Student: A lone tryptophan sits in the site on our target, a DUF5615 domain-containing protein from Cyanophyceae. How does the minibinder meet it?

Target: MLLDEDSQAKYLVNLLQATGHDVVTANAVDLMNRPDSVVLDFARRNERVLLTRNCNDFQELHHSNPVHSGILAVYQGSDASKNMNYQEIVKAIVNLEATEYALKNQFVILNQWNY

Starting binder: NKIIKKIIKTIKKIKKSKSPKKKIKLFKKILKLLKKLKKQLKKKKKKKAKLEIKALKNQIKFLEELANSSFSKEMKMFVESALGFVKHIAKKLA

Predicted starting complex, target first:
């Protein structure tokens, strides 16, 4: 799993690693301050699912070229009380994985999986 | 599956529509069709699709909350994400 620069908080990385995920951060692979297209191309080449908080830009990239290992997008709206915290993001990923939904070529809004 | 085909057609109409009022109406139609699909899955394949039914229930709840608030420009994004999973259900239960 690749975490973009806006999704790589140390606490979230630790929670994902504790659930058995292989986590790579944008910082660790020199992707800080790079265009979103470069970040997604790295995820493509390395066959990693991308976790992002930048829903609009990555959805546009997905529409432009839908071939990738999966994009997990965290939506953050104007009502902060409805946004997912780090523990809820991990819960959504666990729920998603439990359904065995093949993430290849999919753009997934994780908020729909927070149950 | 006839319900899934209707959902796909309705999403295409949302993409073509220029009217926010028509988009809201079509979105509510998608919610009704998703509820119909959940009922069908419970009747026919409940044991085989238990996790998918639970996920679909939550997706319906999330989309209902969007429909009850002011219509957001992100509604298209959420519907398209839900369509990916609906197609997965169709393949698994074909």
């Amino acid at each position: 799993m690749l975490l973009d620069e806006d999704s790589q908080a140390k606490y979230l990385v630790n929670l994902l690693q504790a659930t058995g995920h292989d986590v790579v951060t944008a910082n660790a692979v020199d992707l800080m301050n790079r265009p979103d297209s470069v970040v997604l191309d790295f995820a493509r080449r390395n066959e990693r699912v991308l976790l992002t908080r930048n829903c609009n830009d990555f959805q546009e990239l997905h529409h432009s070229n839908p071939v990738h290992s999966g994009i997990l997008a965290v939506y953050q709206g104007s009502d902060a009380s409805k946004n997912m915290n780090y523990q809820e993001i991990v819960k959504a990923i666990v729920n998603l994985e439990a359904t065995e939904y093949a993430l290849k070529n999919q753009f997934v809004i994780l908020n729909q999986w927070n149950y | 599956n006839k319900i899934i085909k209707k959902i796909i057609k309705t999403i295409k109409k949302i993409k073509k529509s220029k009217s926010p009022k028509k988009k809201i109406k079509l979105f509510k139609k998608i919610l009704k069709l998703l509820k119909k699909l959940k009922k069908q899955l419970k009747k026919k394949k409940k044991k085989k699709a238990k996790l998918e039914i639970k996920a679909l229930k939550n997706q319906i709840k999330f989309l209902e909350e969007l429909a009850n608030s002011s219509f957001s420009k992100e509604m298209k994004m959420f519907v398209e994400s839900a369509l990916g999973f609906v197609k997965h259900i169709a393949k698994k239960l074909a």

Tutor: Binder helix 3 lies against that tryptophan, W113, and its target neighbors Q112 and Y115. Helix 4 runs along the target's F107 to I109 strand and reaches its Y101. All structures and binding effects here are computed, not measured.

Student: True or false: relative to the start, F78->H + F85->Y in helix 4 would favor binding.

Tutor: False; it is predicted to disfavor binding heavily. Both new rings keep the old contacts, but binder S81 loses hydrogen bonds to target Q112 and the F107 backbone. More polar rings may suit this surface poorly, though neither edit is isolated. The start remains the incumbent, the design to build on.

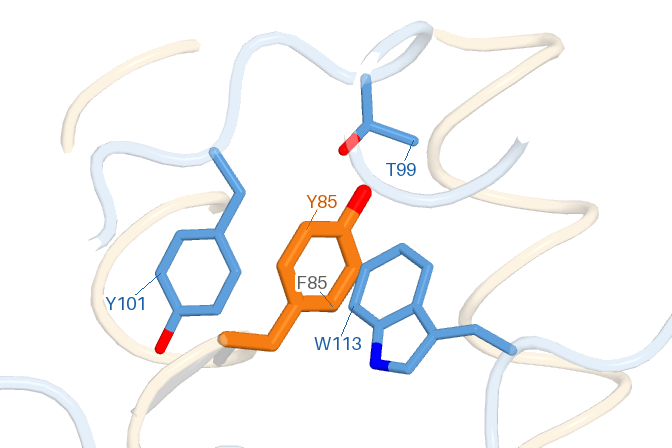
Binder F85->Y is shown with the old side chain gray, the new one orange, and target T99, Y101 and W113 blue. These views use one predicted model apiece and draw its polar contacts as dashes; some don't hold up in repeat predictions, and the text doesn't count them.

Student: Tighter or looser binding after E80->D in helix 4?

Tutor: Neither, really, by prediction, so the incumbent stays. The shorter acid gives up hydrogen bonds to target Q59 and H63 and only grazes them, suggesting those bonds contribute little.

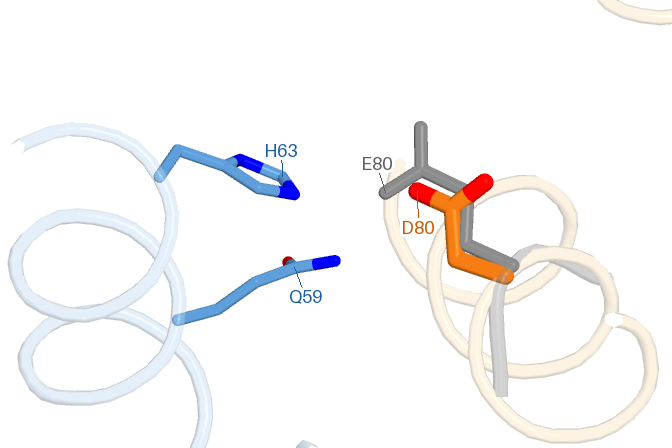
Binder E80->D is shown beside target Q59 and H63.

Student: Is binding lost with F78->A?

Tutor: No, predicted binding is gained, and this design becomes the incumbent. Alanine gives up packing against target Y75 and I109 but keeps the backbone hydrogen bond to Q112. Binder Q59, F62 and S81 gain contact with target Q112, I109 and V108, respectively, so removing the ring may let the helices settle better.

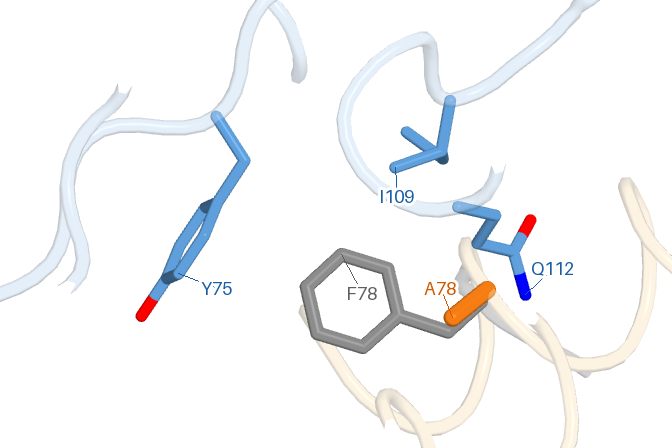
Binder F78->A is shown with target Y75, I109 and Q112.

Student: True or false: G84->L in helix 4 would improve on the incumbent.

Tutor: False; modelled binding is far weaker. Glycine's backbone hydrogen bond to target Y101 disappears, and leucine merely brushes Y101 and Q106. Binder S81 also loses part of its hold on the target strand. There is probably no room for a bulky side chain.

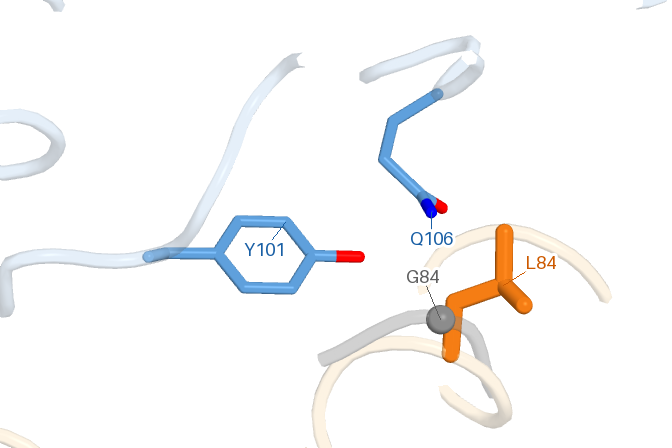
Binder G84->L appears beside target Y101 and Q106.

Student: Tighter or looser after K73->R in helix 4?

Tutor: Neither, in the predictions, and lysine stays. Arginine keeps the salt bridge to target E60, as another positive side chain might, and loses contact with N56 at no evident cost.

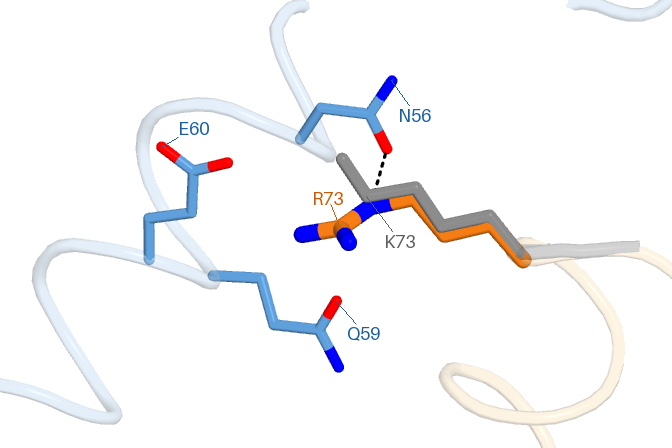
Binder K73->R appears with target N56, Q59 and E60.

Student: Is binding lost with A55->L + L63->M + F85->Y, across helices 3 and 4?

Tutor: Yes, predicted binding declines steeply, and the binder cannot be placed reliably. In the incumbent, A55 nestles against target W113 and Y115, while binder L63 hardly reaches the target. Leucine might crowd those rings, and F85->Y recurs from an earlier poor design, but the cause is unresolved.

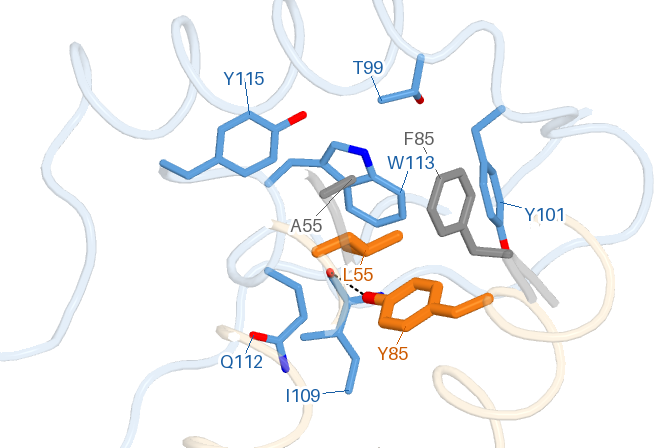
Binder F85->Y + A55->L is shown with target residues including Y101, W113 and Y115.

Student: True or false: Q59->H in the binder's helix 3 would favor binding.

Tutor: True, as computed, making this the incumbent. Glutamine simply rests against target Q112. Histidine keeps that contact, hydrogen bonds to the Q112 backbone and touches W113, plausibly because its ring offers both a flat face and polar nitrogens. Binder N58 also gains hydrogen bonds to the backbone of target N111 and N114.

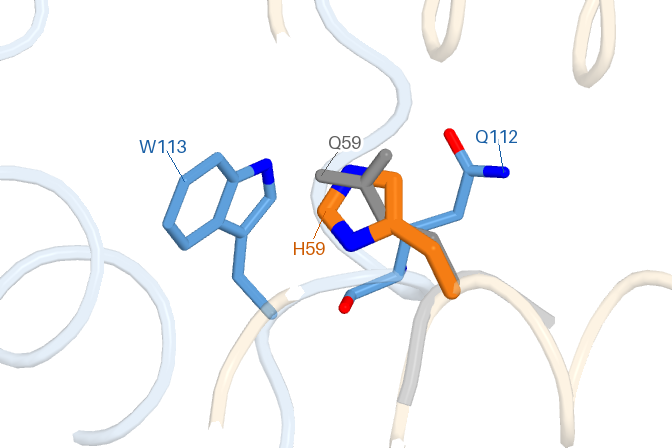
Binder Q59->H is drawn beside target Q112 and W113.

Student: Tighter or looser after E52->D + N58->Y in helix 3?

Tutor: Looser, by prediction. Either acid at binder position 52 only skims target T99. Tyrosine lies against target Q112, N114 and Y115 and keeps the bond to the N114 backbone, but loses asparagine's bonds to N111 and Q112. A compact amide probably fits this backbone better, although the edits are not separated.

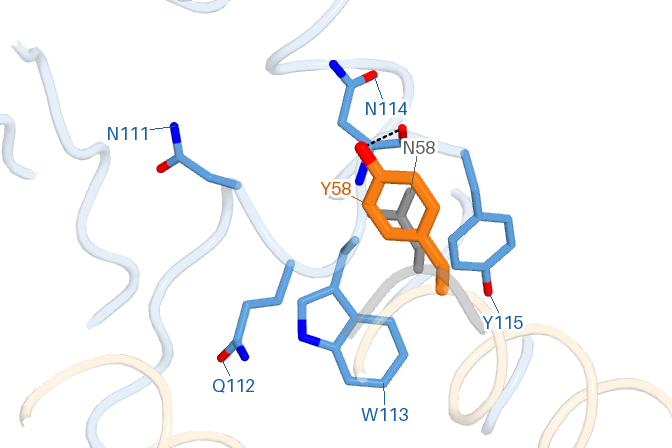
Binder N58->Y is drawn with target N111 through Y115.

Student: Is binding lost with A55->P + N58->I + H59->N, all in helix 3?

Tutor: Yes, expected binding falls sharply, with no trustworthy arrangement to inspect. The original residues all meet the target around W113. Isoleucine's side chain cannot hydrogen bond, asparagine lacks histidine's ring, and proline may distort the helix; any could contribute.

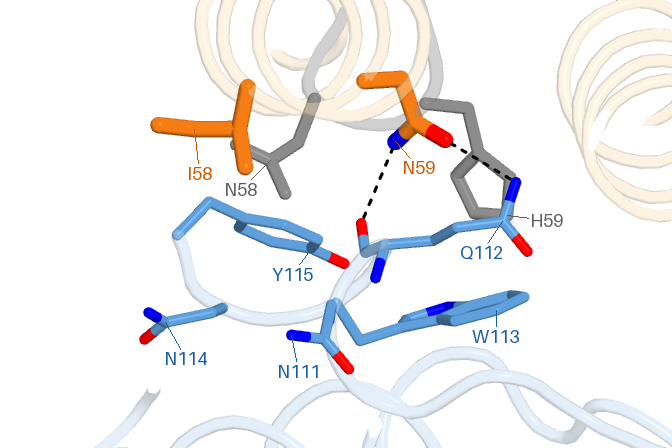
Binder N58->I + H59->N appears with target N111 through Y115.

Student: True or false: H59->R + M77->F would favor binding.

Tutor: False; the prediction is much worse. Arginine still hydrogen bonds to target Q112, but loses histidine's hold on that residue's backbone and on W113. In helix 4, phenylalanine keeps methionine's contacts with target C55, N56, Q59 and I109 but misses F107. A flexible chain may fit there better, though either edit could be responsible.

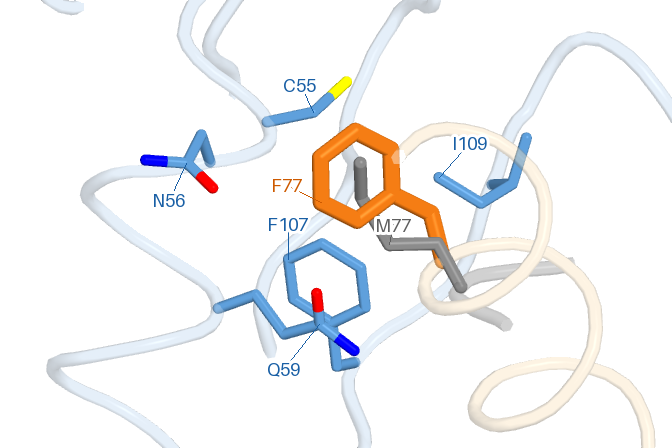
Binder M77->F is shown among target C55, N56, Q59, F107 and I109.

Student: Tighter or looser after E52->T + S81->L?

Tutor: Far looser, as modelled, and the binder's placement becomes uncertain. Binder E52 is peripheral, whereas S81 in helix 4 hydrogen bonds to target Q112 and the backbone of F107 and I109. Trading its small hydroxyl for a bulky hydrocarbon is the likelier cause.

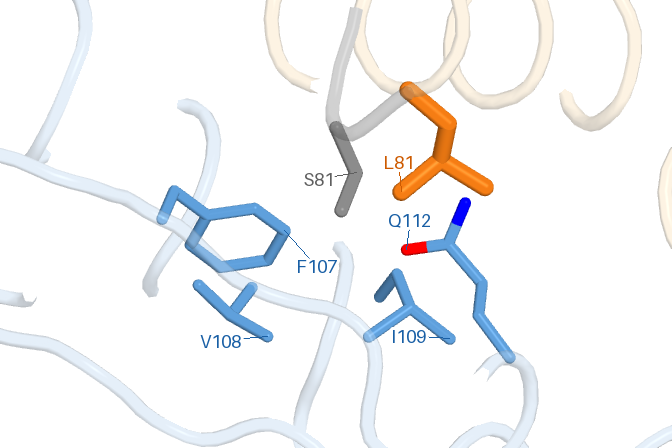
Binder S81->L is shown with target F107, V108, I109 and Q112.

Student: Is binding lost with F85->V alone?

Tutor: Yes, computed binding drops greatly. Phenylalanine spans target Y101 and W113, while valine reaches only W113. The backbone hydrogen bonds from binder positions 84 and 85 to target Y101 also vanish. The large ring seems to seat this part of helix 4.

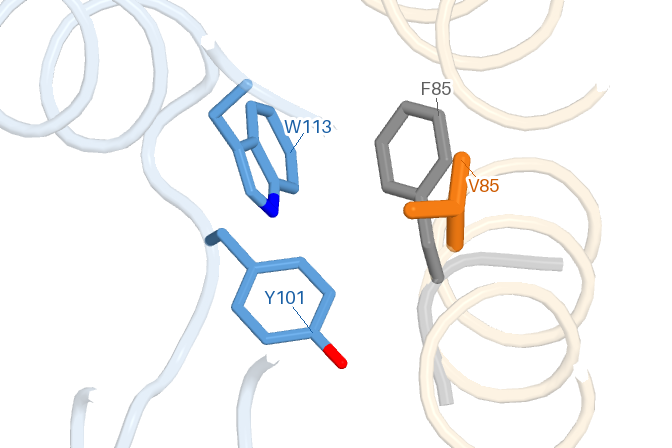
Binder F85->V appears beside target Y101 and W113.

Student: True or false: E80->D + S81->F + A82->L in helix 4 would favor binding.

Tutor: False; it is predicted to disfavor binding strongly, and no dependable complex emerges. E80->D alone makes little difference in an earlier design, so suspicion falls on the added bulk. Phenylalanine cannot make serine's bonds to the target strand, and leucine replaces an alanine that just grazes target Q112.

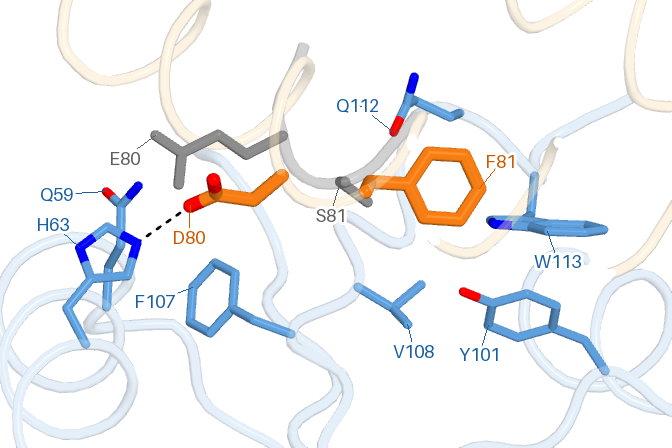
Binder S81->F + E80->D appears with target residues including Q59, H63, F107 and Q112.

Student: Tighter or looser after K43->G + K54->P, in a loop and helix 3, respectively?

Tutor: Tighter, by prediction, and both edits join the incumbent. Binder position 43 has no lasting target contact before or after, and proline leans on target Y115 as lysine does. Elsewhere, binder H59 gains a hydrogen bond to target W113 and binder E80 packs against target H63, while binder S81 and H88 lose bonds. These contacts don't clearly explain the gain.

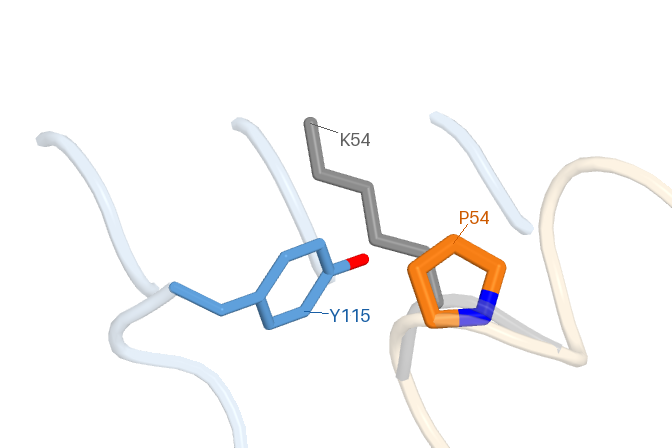
Binder K54->P is drawn beside target Y115.

Student: Is binding lost with F71->E + E74->I + H88->F?

Tutor: No, the prediction is a gain, and this becomes the incumbent. In the loop, glutamate hydrogen bonds to target Y75, which the old ring scarcely meets. In helix 4, isoleucine keeps contact with target Y75 and adds I109, while phenylalanine extends histidine's contact with target Y101 to E100 and A102. Broader nonpolar packing plausibly helps, but no single edit can take the credit.

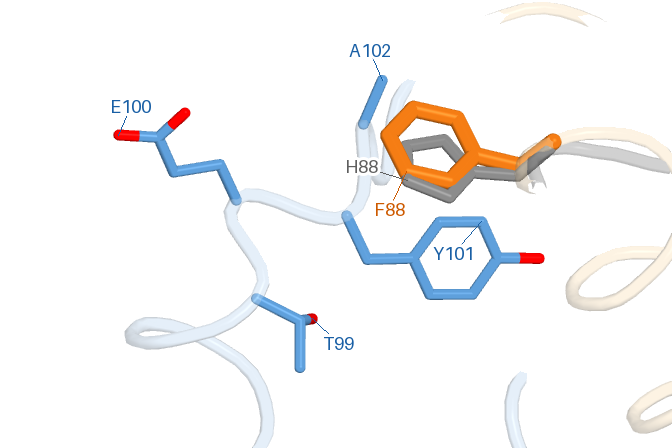
Binder H88->F is drawn with target T99, E100, Y101 and A102.

Student: True or false: F62->Y + L66->R + I74->V, across helices 3 and 4, would favor binding.

Tutor: False; predicted binding is about the same, so the incumbent stays. Tyrosine keeps phenylalanine's contacts with target I109, N111 and Q112. Arginine loses leucine's faint touch on target Y75, and valine keeps Y75 but loses I109. Together these changes seem tolerated.

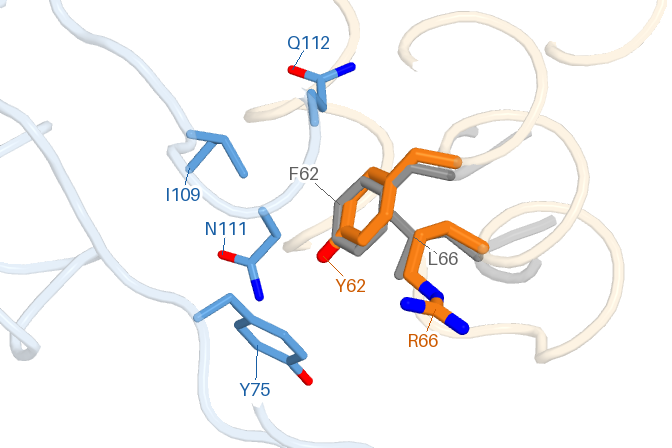
Binder F62->Y + L66->R is shown with target Y75, I109, N111 and Q112.

Student: Which design is best overall?

Tutor: The one carrying K43->G + K54->P + Q59->H + F71->E + E74->I + F78->A + H88->F. It is predicted to bind far better than the start, with a confidently modelled interface.

Its sequence: NKIIKKIIKTIKKIKKSKSPKKKIKLFKKILKLLKKLKKQLKGKKKKKAKLEIPALKNHIKFLEELANSSESKIMKMAVESALGFVKFIAKKLA

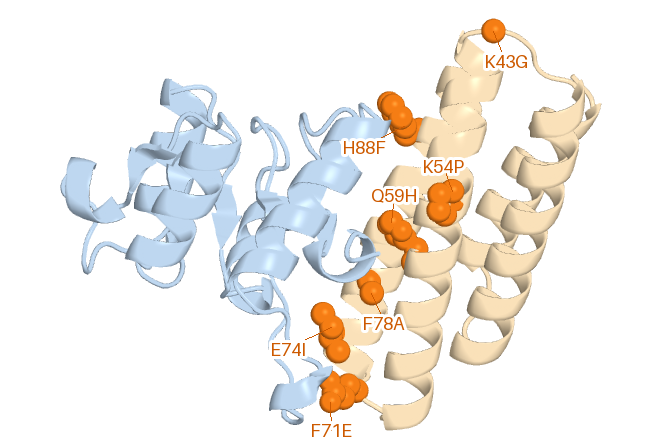
The whole final complex shows the target pale blue, the binder pale orange, and side chains that differ from the start as orange spheres.

Student: So what does this target want from a binder?

Tutor: The predictions favor compact polar side chains facing its exposed backbone: binder S81 at the target's F107 to I109 strand, and binder N58 and H59 around target Q112. They favor nonpolar packing around these, with binder F85 spanning target Y101 and W113, and binder M77 reaching target F107. Binder E71, I74 and F88 help as a group, near target Y75 and Y101.

They also favor small residues in helix 4, alanine at binder position 78 and glycine at 84, while conservative swaps at 73 and 80 matter little. They argue against bulk at 84 and shrinking the ring at 85. Less certainly, because those edits come in combinations, they disfavor enlarging binder A55 or S81, replacing N58, H59 or M77, and putting tyrosine at 85.